User: The target is a tRNA nuclease CdiA C-terminal domain-containing protein from the Terrabacteria group.

Target sequence: MKSKGVIIIEPGVDVWPHEERTAEALAASGMTVRFLRRQEGDHIRTPDVVVDGERWEMKSPQSPDMDKVRKTLRSALGQSRNIIFDSRRIKGVPDFKIERELRKQAEAIRQIRRLVFVNKKREVVDIK

Starting minibinder: PQVFTYDEFDEALSPEGIAETLAEMKAAGYPVEEYDPDDEDSPMGRAFFKARRELILRKQAAA

Predicted complex (target, then binder):
Amino acid sequence: MKSKGVIIIEPGVDVWPHEERTAEALAASGMTVRFLRRQEGDHIRTPDVVVDGERWEMKSPQSPDMDKVRKTLRSALGQSRNIIFDSRRIKGVPDFKIERELRKQAEAIRQIRRLVFVNKKREVVDIK
Amino acid sequence: PQVFTYDEFDEALSPEGIAETLAEMKAAGYPVEEYDPDDEDSPMGRAFFKARRELILRKQAAA
Repeated sequence: MKSKGVIIIEPGVDVWPHEERTAEALAASGMTVRFLRRQEGDHIRTPDVVVDGERWEMKSPQSPDMDKVRKTLRSALGQSRNIIFDSRRIKGVPDFKIERELRKQAEAIRQIRRLVFVNKKREVVDIK
Repeated sequence: PQVFTYDEFDEALSPEGIAETLAEMKAAGYPVEEYDPDDEDSPMGRAFFKARRELILRKQAAA
């Protein structure tokens, strides 16, 4: 019944630990996560991420300020309408508050096509 | 491309897997005493995650 995913790192891609942690949770849920070298004009600090054949933007902010959730989502939209938000590094704020804020912002920001929340229990929650 | 299954990462996160990764780093000359698991994106944290991936890849090649 459970289907586990994989993590694929293309040659020359530098994956940061916090990105690898998010990918581990996605793979645990059965997704295939591919890290690709970001193309032209960019530094290679933040690789492109493809999940299930589509480009996604991974965000793993550290700020406990819920006002920063909207800023994080708007920044992610510069890269993709498909967004993964991981709360693992947000200390002092329980997941239910973070999820509530994500649902509020997903309704307010129509440009977001897909929003996936990876919570502190490493569960994958579809927000939008 | 490097391909890692979830099970390989899960095994590497065990206490035994972590100890093995730190031993590899020490053998390579890293100051493993400076490793802080709460500061994963630090230079030492980045080195740990790279060593973990290298160890998994080596086990794959040996299988």

Model: All structures and effects on binding here are computed estimates, with no experimental test behind them.

User: What does p.Val3Asp do in the binder's strand?

Model: It is predicted to be harmful. Val3 rests against target Ile8, whereas aspartate only grazes target Val6, Ile7 and Ile8, and binder Pro1 loses contact with target Glu10. A charge probably suits this hydrophobic stretch poorly.

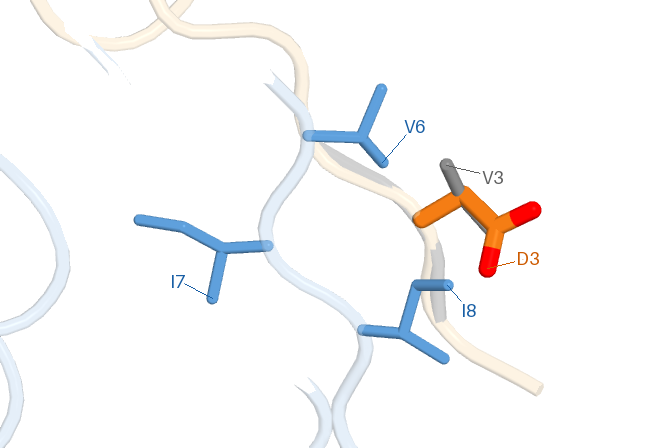
Binder p.Val3Asp, with the old side chain gray, the new one orange, and target Val6, Ile7 and Ile8 blue. Each close-up shows one of several predicted models, with close polar atoms joined by dashes; the text goes by what most predictions agree on, which may be fewer bonds.

User: And p.Asp7Pro/p.Arg46Ala?

Model: This variant is predicted to destabilize the complex severely. In helix 3, Arg46 forms a salt bridge with target Asp14 and lies against Trp16 and Pro17; alanine just brushes Pro17. In helix 1, proline gives up Asp7's faint contact with target Lys4, which binder Tyr6 also loses. Removing the arginine seems costly, but proline may share the blame.

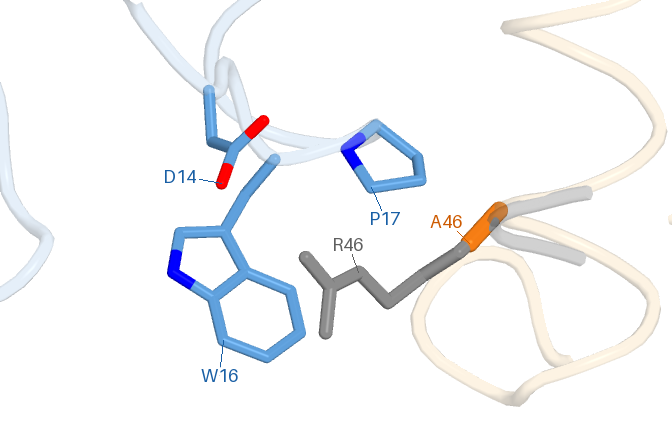
Binder p.Arg46Ala with target Asp14, Trp16 and Pro17.

User: How about p.Tyr6Ile/p.Phe9Asp in helix 1?

Model: The pair is predicted to be harmful. Isoleucine keeps Tyr6's backbone hydrogen bond to target Gly5 and contact with Ala28, but loses Lys4 and Ala27. Aspartate abandons Phe9's contacts with target Ile7, Glu20 and Glu24, perhaps repelled by the glutamates. Their separate effects are unknown.

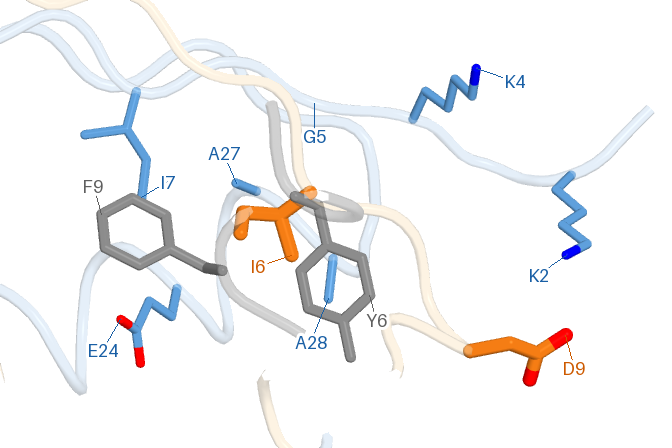
Binder p.Tyr6Ile/p.Phe9Asp with target Lys4, Gly5, Ile7, Glu24, Ala27 and Ala28.

User: What happens with p.Asp41Ile?

Model: This loop replacement is predicted to destabilize the complex. Asp41 nestles against target Trp16 and His18, hydrogen-bonds to His18's backbone and side chain, and pairs with target Arg89. Isoleucine's nonpolar side chain cannot make those bonds and only skims Trp16.

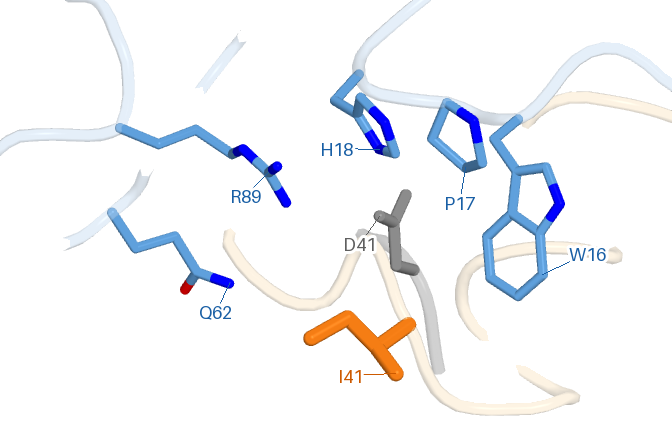
Binder p.Asp41Ile with target Trp16, His18 and Arg89.

User: What about p.Phe9Met?

Model: It is predicted to be helpful and becomes the running best. Methionine meets target Ile7, Glu20 and Glu24 just as phenylalanine does, so the contacts don't explain the gain. Its flexible chain may fit that surface more comfortably.

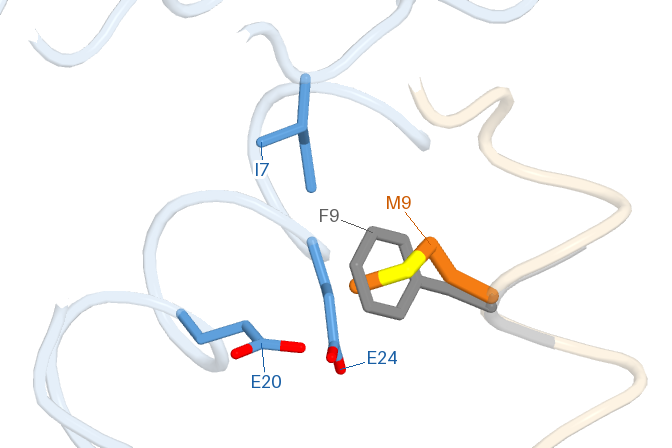
Binder p.Phe9Met with target Ile7, Glu20 and Glu24.

User: With Met9 in place, what does p.Arg53Thr do?

Model: The replacement is predicted to be harmful. Arg53 reaches from helix 3 to lie against target Glu20 and form a salt bridge. Short, neutral threonine scarcely reaches that glutamate, and binder Met9 loses contact with it too.

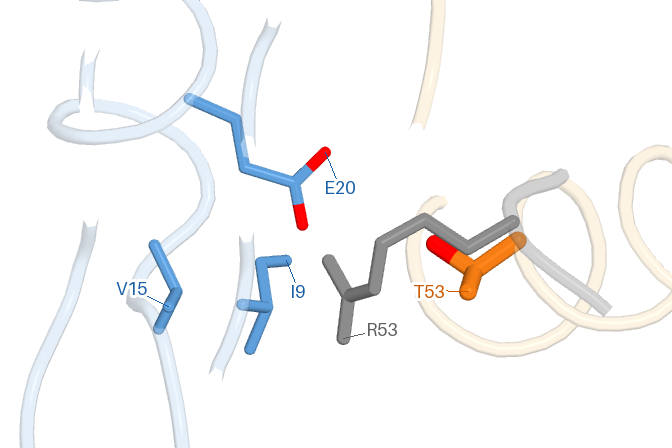
Binder p.Arg53Thr with target Ile9, Val15 and Glu20.

User: And p.Lys59Arg, farther along that helix?

Model: It is predicted to be harmless, leaving the running best unchanged. Neither side chain steadily engages the target. New contacts elsewhere, including binder Thr5 with target Val6, bring no evident benefit.

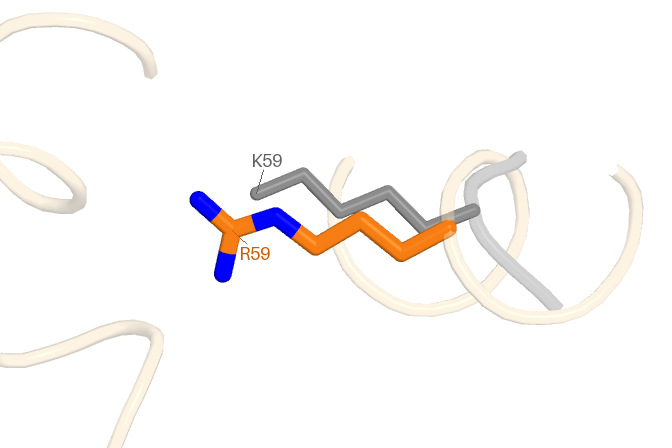
Binder p.Lys59Arg, with no target residue near enough to draw.

User: How does p.Leu55Arg fare?

Model: This too is predicted to be harmless, and it is not kept. Neither residue at this helix 3 position holds onto the target, which may be why the added charge is tolerated.

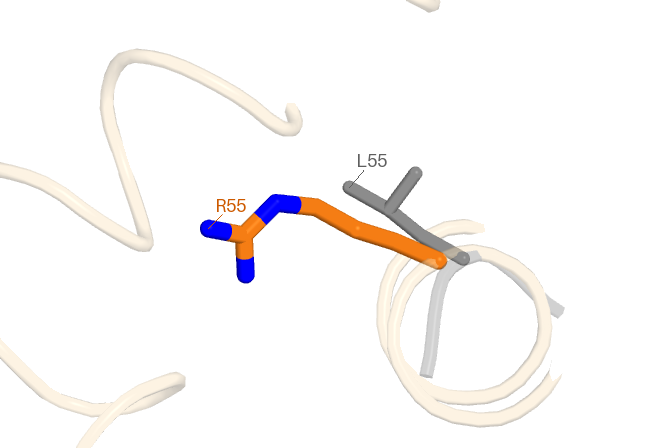
Binder p.Leu55Arg, with no target residue in drawing range.

User: What about p.Ala19Arg/p.Phe48Leu?

Model: Together they are predicted to stabilize the complex, and both enter the running best. These positions, in helices 2 and 3, have no lasting target contact before or after. Elsewhere, binder Leu13 gains contact with target Glu20 and a backbone hydrogen bond to Arg21. However, binder Arg52 loses its salt bridges to target Glu20 and Glu24, and binder Asp10 approaches the like-charged Glu24. The benefit may be an indirect shift in fit, and neither replacement can be singled out.

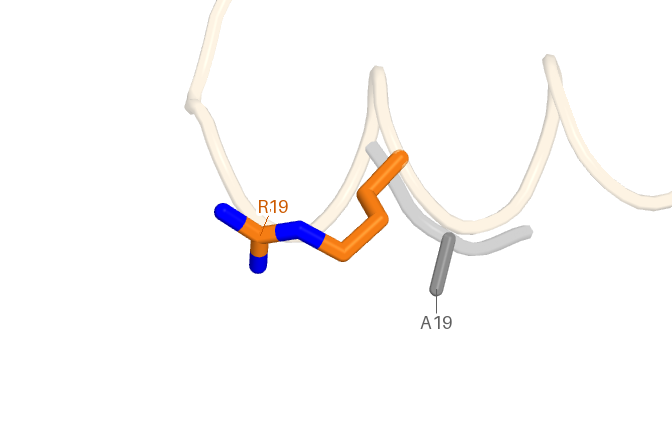
Binder p.Ala19Arg, with no target residue close enough to show.

User: And p.Pro1Thr/p.Phe4Leu?

Model: This variant is predicted to be very harmful. Threonine trades Pro1's contacts with target Glu10 and Pro11 for a hydrogen bond to Glu10. In the strand, leucine retains Phe4's backbone bond to target Ile7 but loses its contact with Ile9. Lost packing at either position could be responsible.

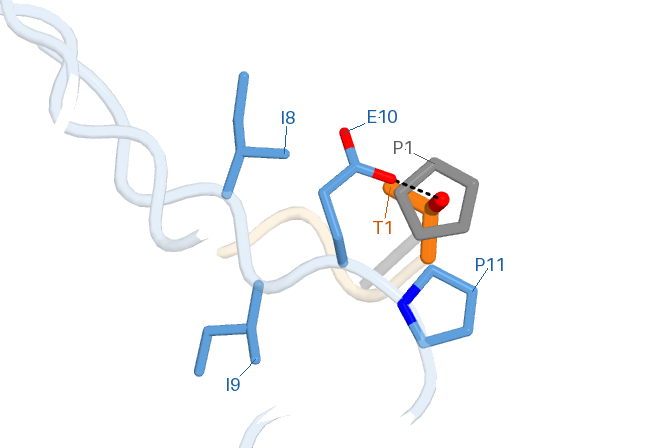
Binder p.Pro1Thr with target Glu10 and Pro11.

User: What does p.Lys59Arg do on this running best?

Model: Again it is predicted to be harmless and is not adopted. Both residues are positively charged, and neither makes a persistent target contact.

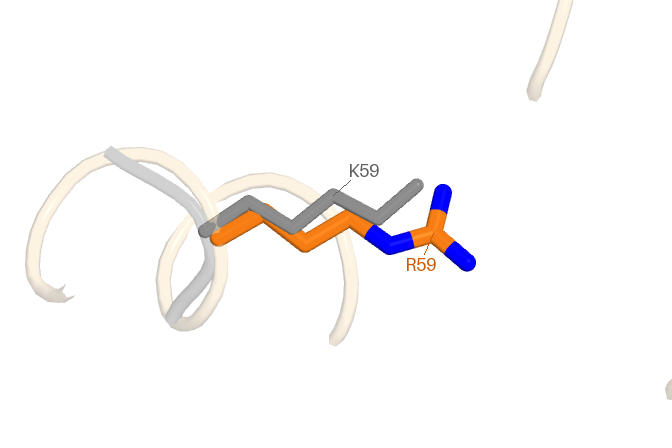
Binder p.Lys59Arg, with no target residue close enough to appear.

User: How about p.Phe4Met?

Model: Methionine here is predicted to destabilize the complex. It preserves the backbone bond to target Ile7 and the contact with Ile9, but other interactions disappear: binder Met9 with target Glu24, binder Leu13 with target Glu20, and binder Asp38's salt bridge with target Lys91. The rigid ring may help position the whole binder.

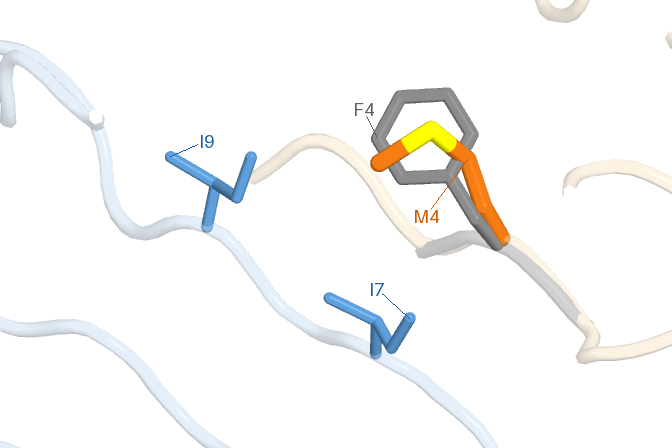
Binder p.Phe4Met with target Ile7 and Ile9.

User: What happens with p.Asp10His/p.Arg52Leu?

Model: The combination is predicted to be helpful and becomes the running best. In helix 1, Asp10 puts a negative charge beside target Glu24, whereas histidine hydrogen-bonds to it. Arg52 has no stable target contact by now, nor does leucine, and binder Leu13 loses touch with target Glu20. Relieving the repulsion is a plausible explanation, though no variant isolates it.

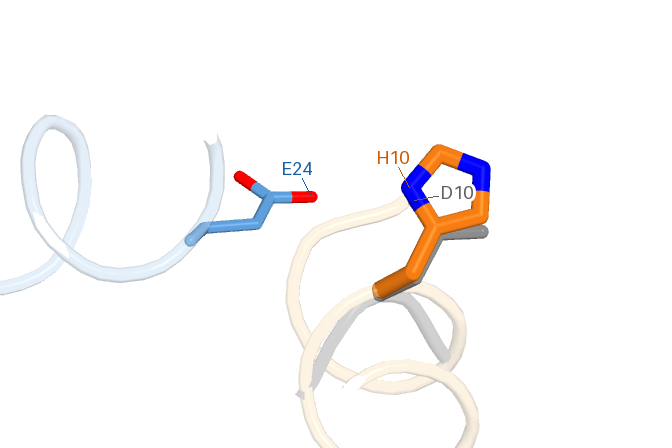
Binder p.Asp10His with target Glu24.

User: And p.Phe4Met with those in place?

Model: Now it is predicted to be severely harmful. Phe4 bonds through its backbone to target Ile7 and leans on Ile9, but the variant cannot be placed reliably on the target, so its contacts are unknown. This again suggests that the ring matters.

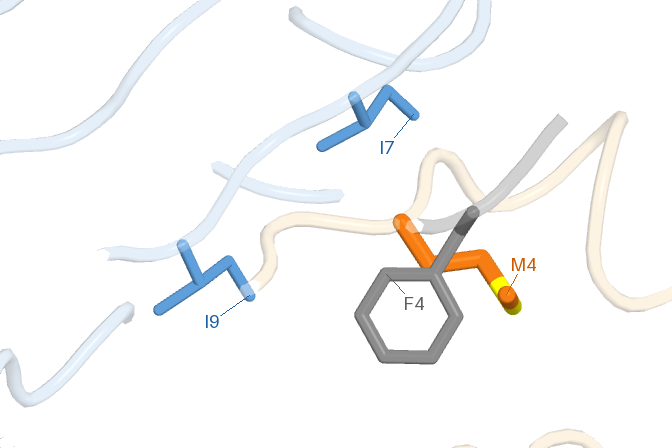
Binder p.Phe4Met, laid onto the earlier design's pose, with target Ile7 and Ile9.

User: What about p.Glu8Gln?

Model: Removing this helix 1 charge is predicted to be harmless, and the running best stands. Neither glutamate nor glutamine consistently touches the target.

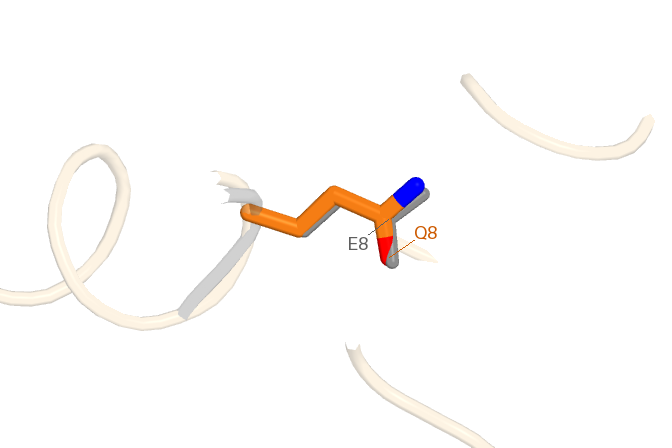
Binder p.Glu8Gln, with no target residue near enough to show.

User: How does p.Gln2His/p.Leu13Ile fare?

Model: It is predicted to be harmless and is not carried forward. His2 keeps Gln2's bond to target Ile9, which runs between backbones and so probably depends little on the side chain. Ile13, like leucine, touches target Arg21 and Glu24 and bonds through its backbone to Arg21. Added strand contacts with target Val6 and Ile7 yield no clear gain.

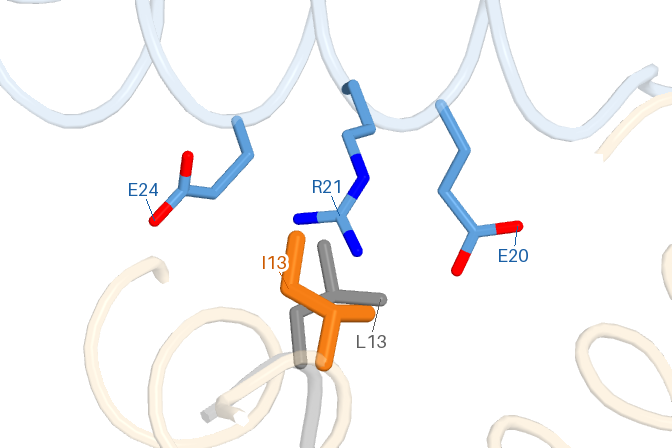
Binder p.Leu13Ile with target Glu20, Arg21 and Glu24.

User: And p.Phe49Pro/p.Arg53Lys?

Model: These are predicted to destabilize the complex greatly. Phe49 spans target Pro17, Glu20 and Arg21, while proline reaches only Pro17 and may distort helix 3. Lysine keeps Arg53's contact with target Ile9 but loses Glu20, salt bridge included. Binder Met9 also parts from target Glu20 and Glu24, and binder Glu40 loses its bridge to target Arg21. Either replacement could drive the damage.

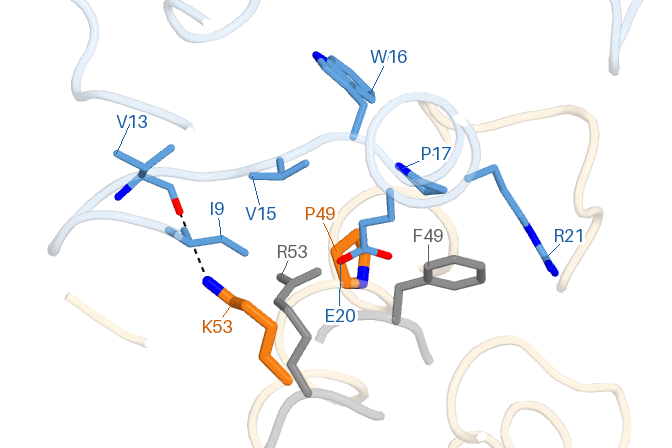
Binder p.Phe49Pro/p.Arg53Lys with target Ile9, Pro17, Glu20 and Arg21.

User: Which design is best overall?

Model: The one carrying p.Phe9Met/p.Asp10His/p.Ala19Arg/p.Phe48Leu/p.Arg52Leu. It is predicted to be far better than the start, with a confidently modeled interface.

Its sequence is: PQVFTYDEMHEALSPEGIRETLAEMKAAGYPVEEYDPDDEDSPMGRALFKALRELILRKQAAA

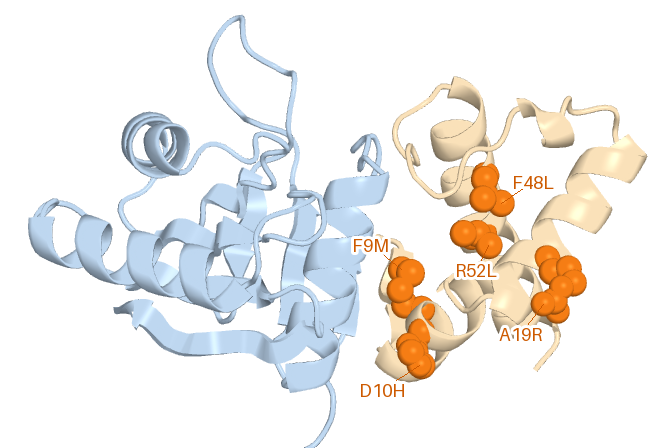
The final complex, with the target pale blue, the binder pale orange and side chains that differ from the start as orange spheres.

User: What does this target want from a binder?

Model: The predictions favor backbone pairing from binder positions 2, 4 and 6 to target Ile9, Ile7 and Gly5, with hydrophobic Val3 and aromatic Phe4 along the strand. In helix 1 they favor flexible, nonpolar Met9. Bulky Tyr6 and a hydrogen-bonding His10 facing target Glu24 also look useful, though that evidence comes from paired replacements.

They also favor complementary charges: binder Asp41 at target His18 and Arg89, binder Arg53 at target Glu20, and probably binder Arg46 at target Asp14, with binder Phe49's ring covering target Pro17, Glu20 and Arg21.

Binder positions 8, 55 and 59 tolerate the replacements tried. The predictions argue against aspartate at 3, losing the ring at 4, a nonpolar residue at 41 and a short, neutral one at 53. Less certainly, they disfavor acids near target Glu20 and Glu24, and proline in the contacting helices.